The target is the bacterial UPF0301 protein DRQ39_01985, or possibly one domain of it.

Target sequence: MAISLKNHFLIAMPSLNDTFFYHSVIYLCEHDDEGAMGLIINRPTQIMLDELLAHININCDSAPPKTTPILFGGPVQKSQGLVLHDSAGNWNSSKQISDHIFLTTSTDILKTIGTDEGPKHTLVALGYAGWGAGQLEQEIADNSWLTVAANDDILFHTPSKQRWQAAATLLGIDINLISDMVGHA

Starting nanobody: QWQLVESGGGLVQAGGSLRLSCTASGFSIFMRTMGWYRQTAGNEREWVAFIDIGGDTKYADSVKGRFTISRDNAKNTVYLQMNSLKPEDTAVYYCATIRFFYTRGYVKKTYWGQGTPVTVSS

Predicted structure:
Amino acid sequence: MAISLKNHFLIAMPSLNDTFFYHSVIYLCEHDDEGAMGLIINRPTQIMLDELLAHININCDSAPPKTTPILFGGPVQKSQGLVLHDSAGNWNSSKQISDHIFLTTSTDILKTIGTDEGPKHTLVALGYAGWGAGQLEQEIADNSWLTVAANDDILFHTPSKQRWQAAATLLGIDINLISDMVGHA
Amino acid sequence: QWQLVESGGGLVQAGGSLRLSCTASGFSIFMRTMGWYRQTAGNEREWVAFIDIGGDTKYADSVKGRFTISRDNAKNTVYLQMNSLKPEDTAVYYCATIRFFYTRGYVKKTYWGQGTPVTVSS
Repeated sequence: MAISLKNHFLIAMPSLNDTFFYHSVIYLCEHDDEGAMGLIINRPTQIMLDELLAHININCDSAPPKTTPILFGGPVQKSQGLVLHDSAGNWNSSKQISDHIFLTTSTDILKTIGTDEGPKHTLVALGYAGWGAGQLEQEIADNSWLTVAANDDILFHTPSKQRWQAAATLLGIDINLISDMVGHA
Repeated sequence: QWQLVESGGGLVQAGGSLRLSCTASGFSIFMRTMGWYRQTAGNEREWVAFIDIGGDTKYADSVKGRFTISRDNAKNTVYLQMNSLKPEDTAVYYCATIRFFYTRGYVKKTYWGQGTPVTVSS
């Protein structure tokens, strides 16, 4: 693979009928010769961020919005919390993905959300999507995914339920028209 | 292209300590569950310890309280601190990286290093 798709969106083609990935958009955090890893960013759960913080016994007077749902990030390690965010801070387990975007897997960041010391924008997910060596490349070749460079506006300023169409729009595509065409050959 | 390289093995007297290191090249350990296994001649490989991507650890009963697994993602390295060593800890120790992914079901794939021998003399 000559070009990494790290920091790209994967946009599920309408023909992809997998239970976890139907109409999904994935933010790709890692992509190399040994595989890939990403987060579904348009699948909210019924778990709210303040409920998660209470469950893990984190009390914060500057609490994040109570109505912010936690995302289903994918079917791998469904109890593992992952935070996409925009802070270069000193988190116990964190990796920079792009100039603006970090992925943190340690719980220390959760105490800082909504404070001056923490990130300005976050996505909190449980679980992730993982691909083995060559798997993502084959799925793209099989037309399961469209790819586009990610942007912060879709990650942090677009409602999660709109992200699938918004990502396709970056490519100049009306993804719903493609779905209609698959039904009527 | 990628490898796991173990180091730090050797001969030590019972009651002593060793620190094993495993450095990955060609890939990042950040999103990998990492582990240590050991094997004596004529026996199956025995699990020793895991550390997941969030830093949570698990240990085999035979080593709890004596061994500590840790990771340094910036150095792309995982460690096994082995204290209070016993002759029964003598084995070849293998670093492992574990990938989880989903295709038509949940898949766990384990990759191994070459191993580093540890001998604990009585």

The site consists mostly of strands and loops, including target residues Glu30 to Met37, Pro75 to Gln80, Ser93 to Lys95 and Tyr128 to Gln135. Numbering is sequential along each chain, without an antibody scheme. All structures and outcomes here are computed predictions, not measurements. Each candidate mutates the current lead, initially the starting nanobody.

## Candidate 1

Q: Binder Phe30 rests against target Ser93, Ser94, Lys95, Leu103 and Thr105. Binder Thr33 grazes target Gln77, and binder Phe100 meets target Val76 and Gln77. Could F30L, T33Q and F100A weaken the interaction?

A: Yes, they are predicted to weaken it. No reliable pose emerges, but losing two contacting rings is a plausible cause.

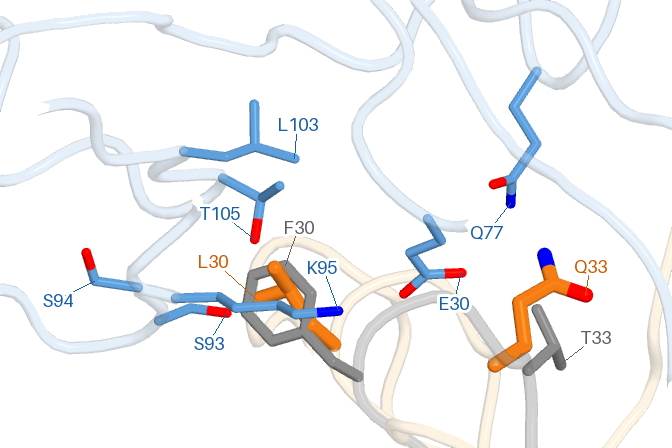
F30L and T33Q (old side chains gray, new orange) with target Gln77, Lys95 and Leu103 (blue). Dashes in these pictures mark polar contacts in a single prediction; only those that persist from model to model count as bonds in the text.

## Candidate 2

Q: In CDR2, binder Ile53 contacts target Gln80, Thr105 and Tyr128, while binder Gly54 brushes the first two. Is I53Q with G54Q and F30Q worth pursuing?

A: No, predicted binding is worse. The new contacts are uncertain; polar glutamines may replace hydrophobic packing poorly.

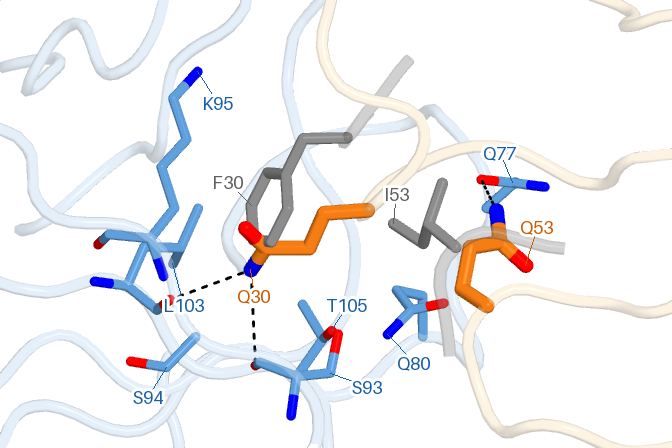
F30Q and I53Q with target Gln80, Lys95 and Thr105.

## Candidate 3

Q: Binder Met31 lies against target Glu30, Met37 and Tyr128, and binder Arg99 hydrogen-bonds to the target backbone at Glu34 and Ala36. Does binding survive M31L and R99D intact?

A: No, it weakens in the model. Placement is uncertain, though aspartate could be repelled by target Glu34.

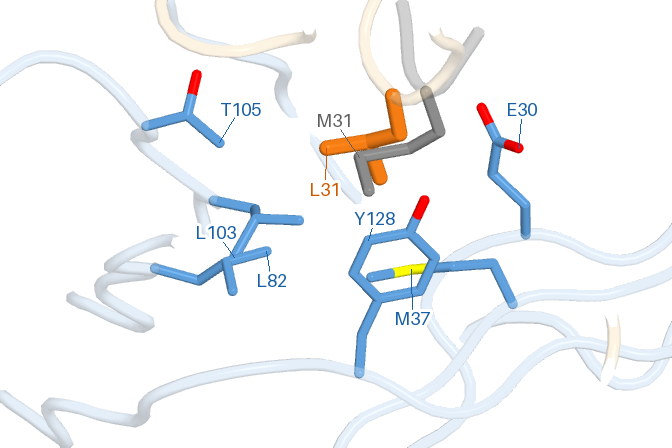
M31L with target Glu30, Met37 and Tyr128.

## Candidate 4

Q: In CDR1, binder Phe27 makes no lasting contact, whereas Phe30 covers the patch around target Leu103. Could F27Y and F30N weaken the interaction?

A: Yes, weaker binding is expected. The pose is unresolved, but F30N is the likelier cause because it removes a contacting ring.

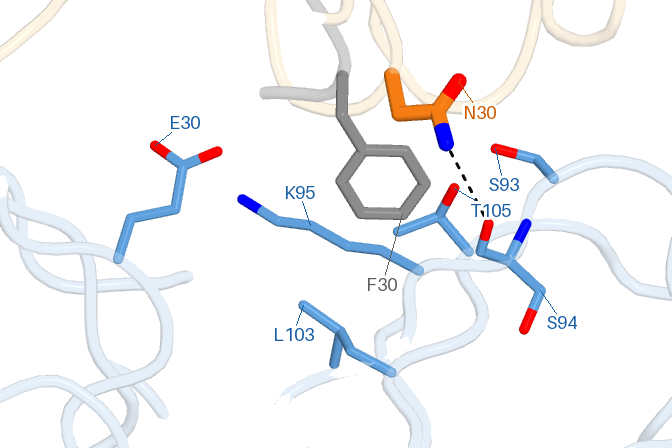
F30N with target Ser94, Lys95 and Leu103.

## Candidate 5

Q: F27S and F30L alter the same pair, and R99V replaces the arginine bonded to the target backbone. Is this variant worth pursuing?

A: No, it is predicted to bind worse. No dependable contacts emerge, though valine's side chain cannot supply arginine's hydrogen bonds, and leucine may cover less surface than phenylalanine.

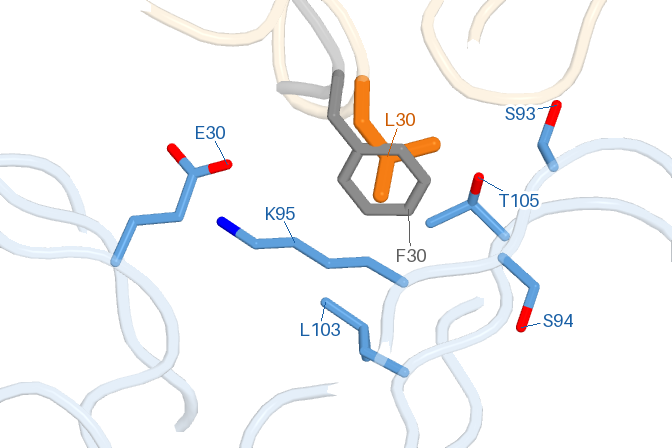
F30L with target Lys95, Leu103 and Thr105.

## Candidate 6

Q: Binder Ser28 skims target Lys95, and Phe101 in CDR3 lies along target Gly130, Trp131 and Gly132. Does binding survive S28F and F101Y intact?

A: No, computed binding weakens. Without a trustworthy pose, the contacts cannot explain why.

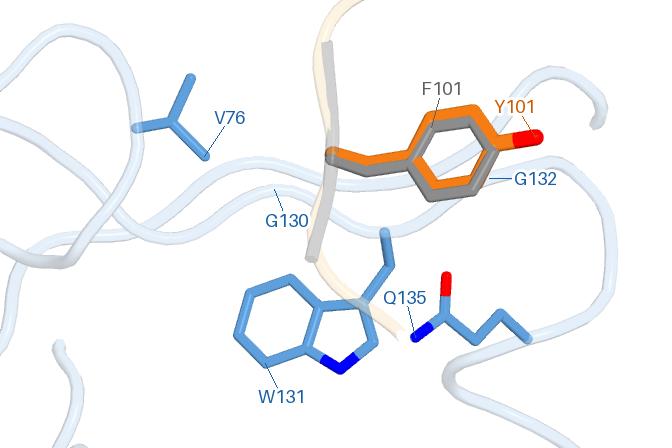
F101Y with target Gly130, Trp131 and Gly132.

## Candidate 7

Q: Binder Arg99 donates hydrogen bonds to the target backbone at Glu34 and Ala36. Could R99K alone weaken the interaction?

A: Unlikely; it is predicted to strengthen it, and this becomes the current lead. Lysine keeps the positive charge but only brushes target Glu34 to Ala36, Trp131 and Gly132. Binder Ile53 gains a backbone hydrogen bond to target Ser93, while binder Thr103 loses its packing against target Gln135. The shorter side chain may let the nanobody settle differently.

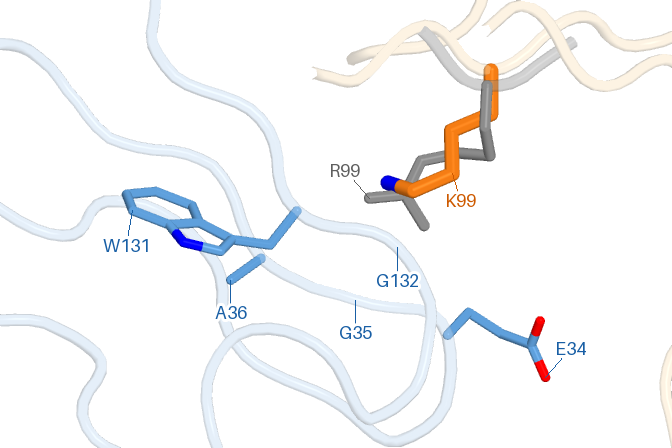
R99K with target Glu34, Ala36 and Trp131.

## Candidate 8

Q: Binder Phe30 now contacts target Ser94, Lys95, Leu103 and Thr105, and binder Asp52 just reaches target Gln80. Is F30W with D52E worth pursuing?

A: No, modelled binding is worse. The geometry is unclear, but either larger side chain might crowd the interface.

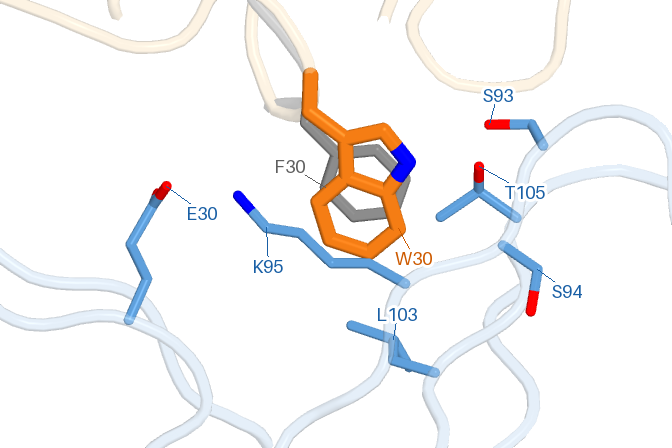
F30W with target Ser94, Lys95 and Leu103.

## Candidate 9

Q: Binder Lys99 sits lightly by target Glu34, and binder Phe100 covers target Val76 and Gln77. Does binding survive K99R and F100P intact?

A: No, it is expected to weaken, and no clear pose results. K99R undoes a favorable mutation, while proline removes an aromatic ring and may distort CDR3.

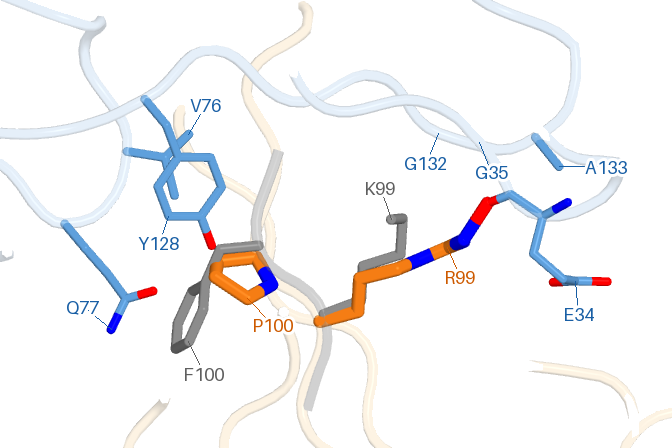
K99R and F100P with target Glu34, Val76 and Gln77.

## Candidate 10

Q: Binder Gly54 grazes target Gln80, Thr105 and Ser106, and binder Tyr106 leans on target Val76. Could G54F and Y106S weaken the interaction?

A: Yes, the predicted loss is large. The new contacts are unknown; perhaps phenylalanine cannot fit where glycine sits.

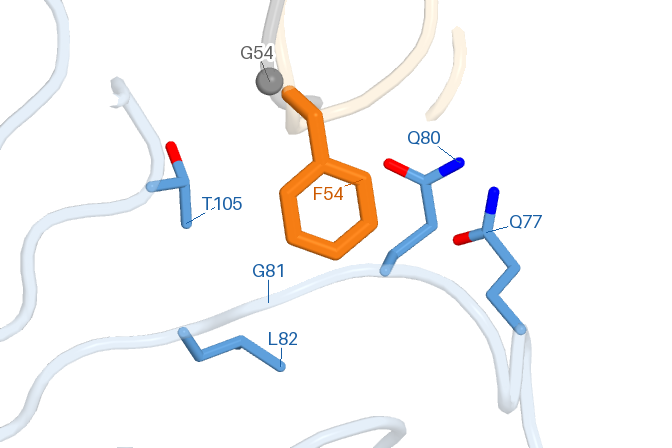
G54F with target Gln80, Leu82 and Thr105.

## Candidate 11

Q: Binder Met31 contacts target Glu30, Met37 and Tyr128, binder Phe101 follows target Gly130 to Gly132, and binder Tyr111 has no steady partner. Is M31I with F101P and Y111T worth pursuing?

A: No, predicted binding is far worse. Placement is unreliable, but proline might disrupt the neighboring backbone hydrogen bond between binder Tyr102 and target Gly130.

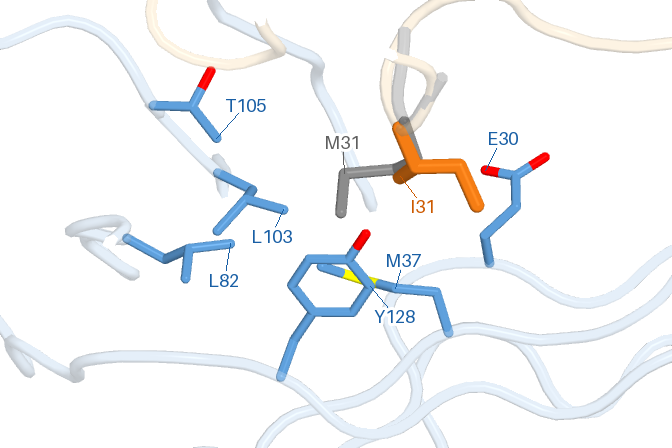
M31I with target Glu30, Met37 and Tyr128.

## Candidate 12

Q: Binder Phe30, Gly54 and Phe100 lie by target Leu103, Gln80 and Val76, respectively. Does binding survive F30H, G54L and F100V intact?

A: No, it weakens sharply in the model. No convincing pose appears; reduced hydrophobic packing and added bulk in CDR2 could both contribute.

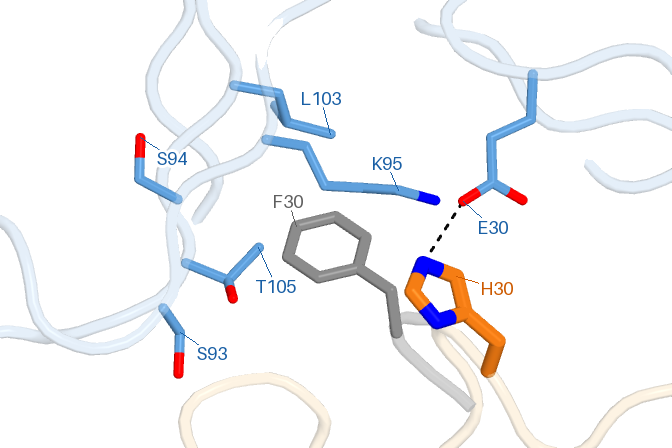
F30H with target Lys95, Leu103 and Thr105.

## Candidate 13

Q: Binder Met31 touches target Glu30, Met37 and Tyr128, binder Ile53 rests on target Gln80 and Thr105, and binder Phe101 lines target Gly130 to Gly132. Could M31F, I53L and F101Y weaken the interaction?

A: Unlikely; computed binding strengthens, and all three carry forward. Binder Phe31 contacts target Cys29, Glu30, Met37 and Lys95. Binder Leu53 keeps the backbone hydrogen bonds to target Ser93 and Thr105, and binder Tyr101 retains its predecessor's contacts. The ring at position 31 may fill its space better than methionine, leucine or isoleucine, though its effect is not isolated.

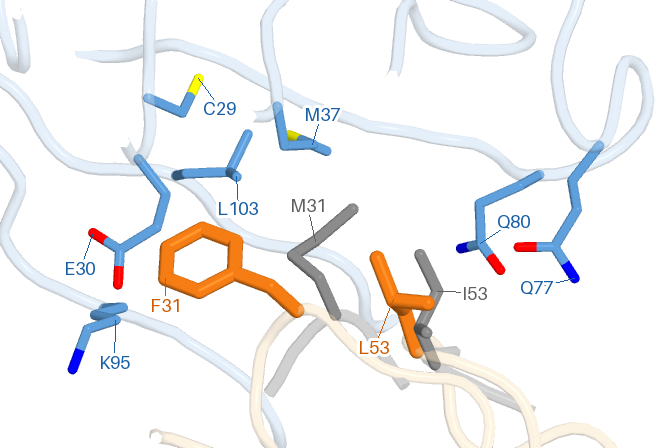
M31F and I53L with target Cys29, Met37, Gln80 and Lys95.

## Candidate 14

Q: Binder Tyr106 presses on target Val76, while binder Lys109 has no persistent contact. Is Y106V with K109E worth pursuing?

A: Yes, it is predicted to bind better and becomes the current lead. Binder Val106 only skims target Pro75 and Val76, and binder Glu109 has no steady partner. Elsewhere, binder Lys99 gains a salt bridge to target Glu34, and binder Tyr102 a hydrogen bond to target Asp18, suggesting that CDR3 shifts favorably.

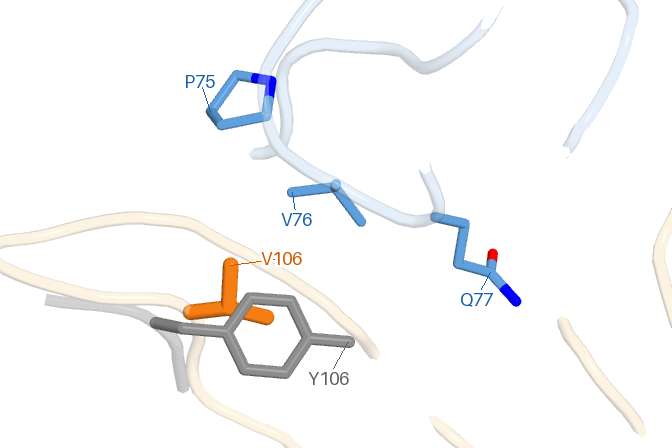
Y106V with target Pro75, Val76 and Gln77.

## Candidate 15

Q: Binder Phe30 spans target Ser93 to Lys95, Leu103 and Thr105, and binder Tyr101 covers target Gly130 to Gly132. Does binding survive F30Y and Y101S intact?

A: No, predicted binding falls steeply. Binder Tyr30 hydrogen-bonds to the target backbone at Ser93 and Leu103 but loses packing against Leu103 and Thr105. Binder Ser101 retains only target Trp131, and binder Asn73 loses its hydrogen bond to target Ser93. The new bonds apparently cannot repay these losses.

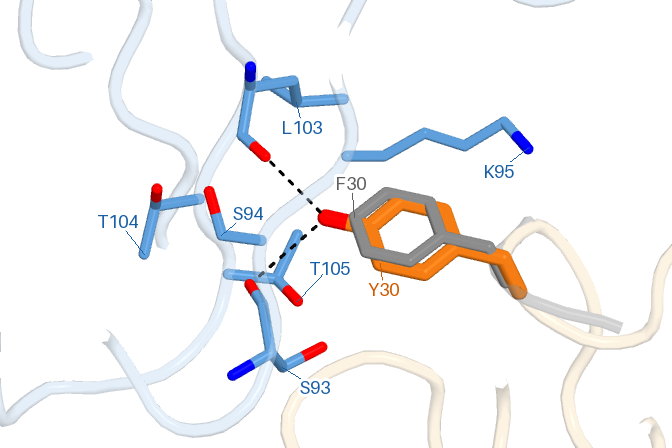
F30Y with target Ser93, Lys95 and Leu103.

## Candidate 16

Q: Binder Asp52 lightly contacts target Gln80, and binder Thr103 grazes target Asp18 and Gln135. Could D52N and T103S weaken the interaction?

A: Unlikely; they are expected to strengthen it, and both are kept. Binder Asn52 hydrogen-bonds to target Gln80, while binder Ser103 just reaches target Gln135. An amide, able to both donate and accept hydrogen bonds, may suit glutamine better, although either mutation could contribute.

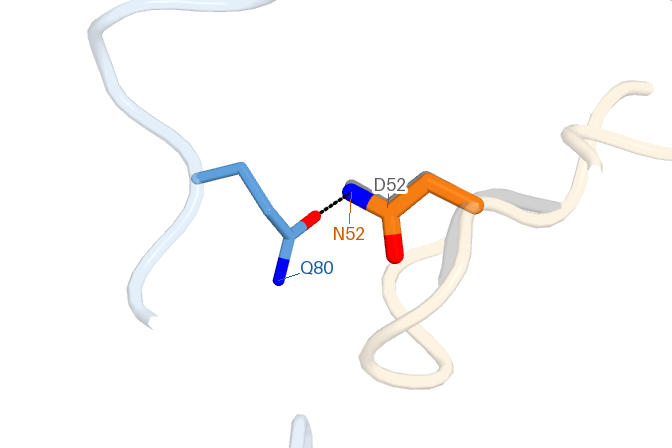
D52N with target Gln80.

## What the target wants

The best design is candidate 16, carrying M31F, D52N, I53L, R99K, F101Y, T103S, Y106V and K109E. Its interface is confidently modelled, and its predicted binding is far better than the starting nanobody's.

Final sequence: QWQLVESGGGLVQAGGSLRLSCTASGFSIFFRTMGWYRQTAGNEREWVAFINLGGDTKYADSVKGRFTISRDNAKNTVYLQMNSLKPEDTAVYYCATIKFYYSRGVVKETYWGQGTPVTVSS

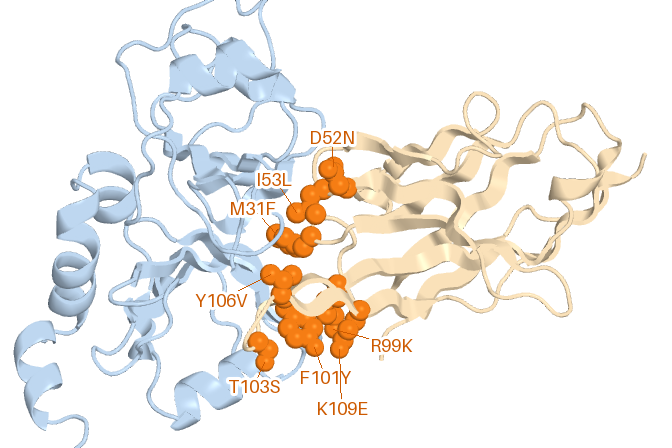
The final complex, with the target pale blue, the binder pale orange and mutated side chains as orange spheres.

In CDR1, the predictions favor phenylalanines at 30 and 31, against target Leu103 and Met37, respectively. In CDR2, they favor an amide at 52 for target Gln80, and leucine at 53 with its backbone bonded to target Ser93 and Thr105.

In CDR3, they favor lysine at 99 beside target Glu34, followed by three aromatic residues: Phe100 on target Val76 and Gln77, Tyr101 along target Gly130 to Gly132, and Tyr102 against target Asp18, Phe20, Phe21 and Pro75. Binder position 106 needs no ring.

The predictions discourage replacing binder Phe30, even with another aromatic residue, enlarging Gly54, or removing the aromatic rings at 100 and 101. Each of these cautions is inferred from candidates carrying several mutations.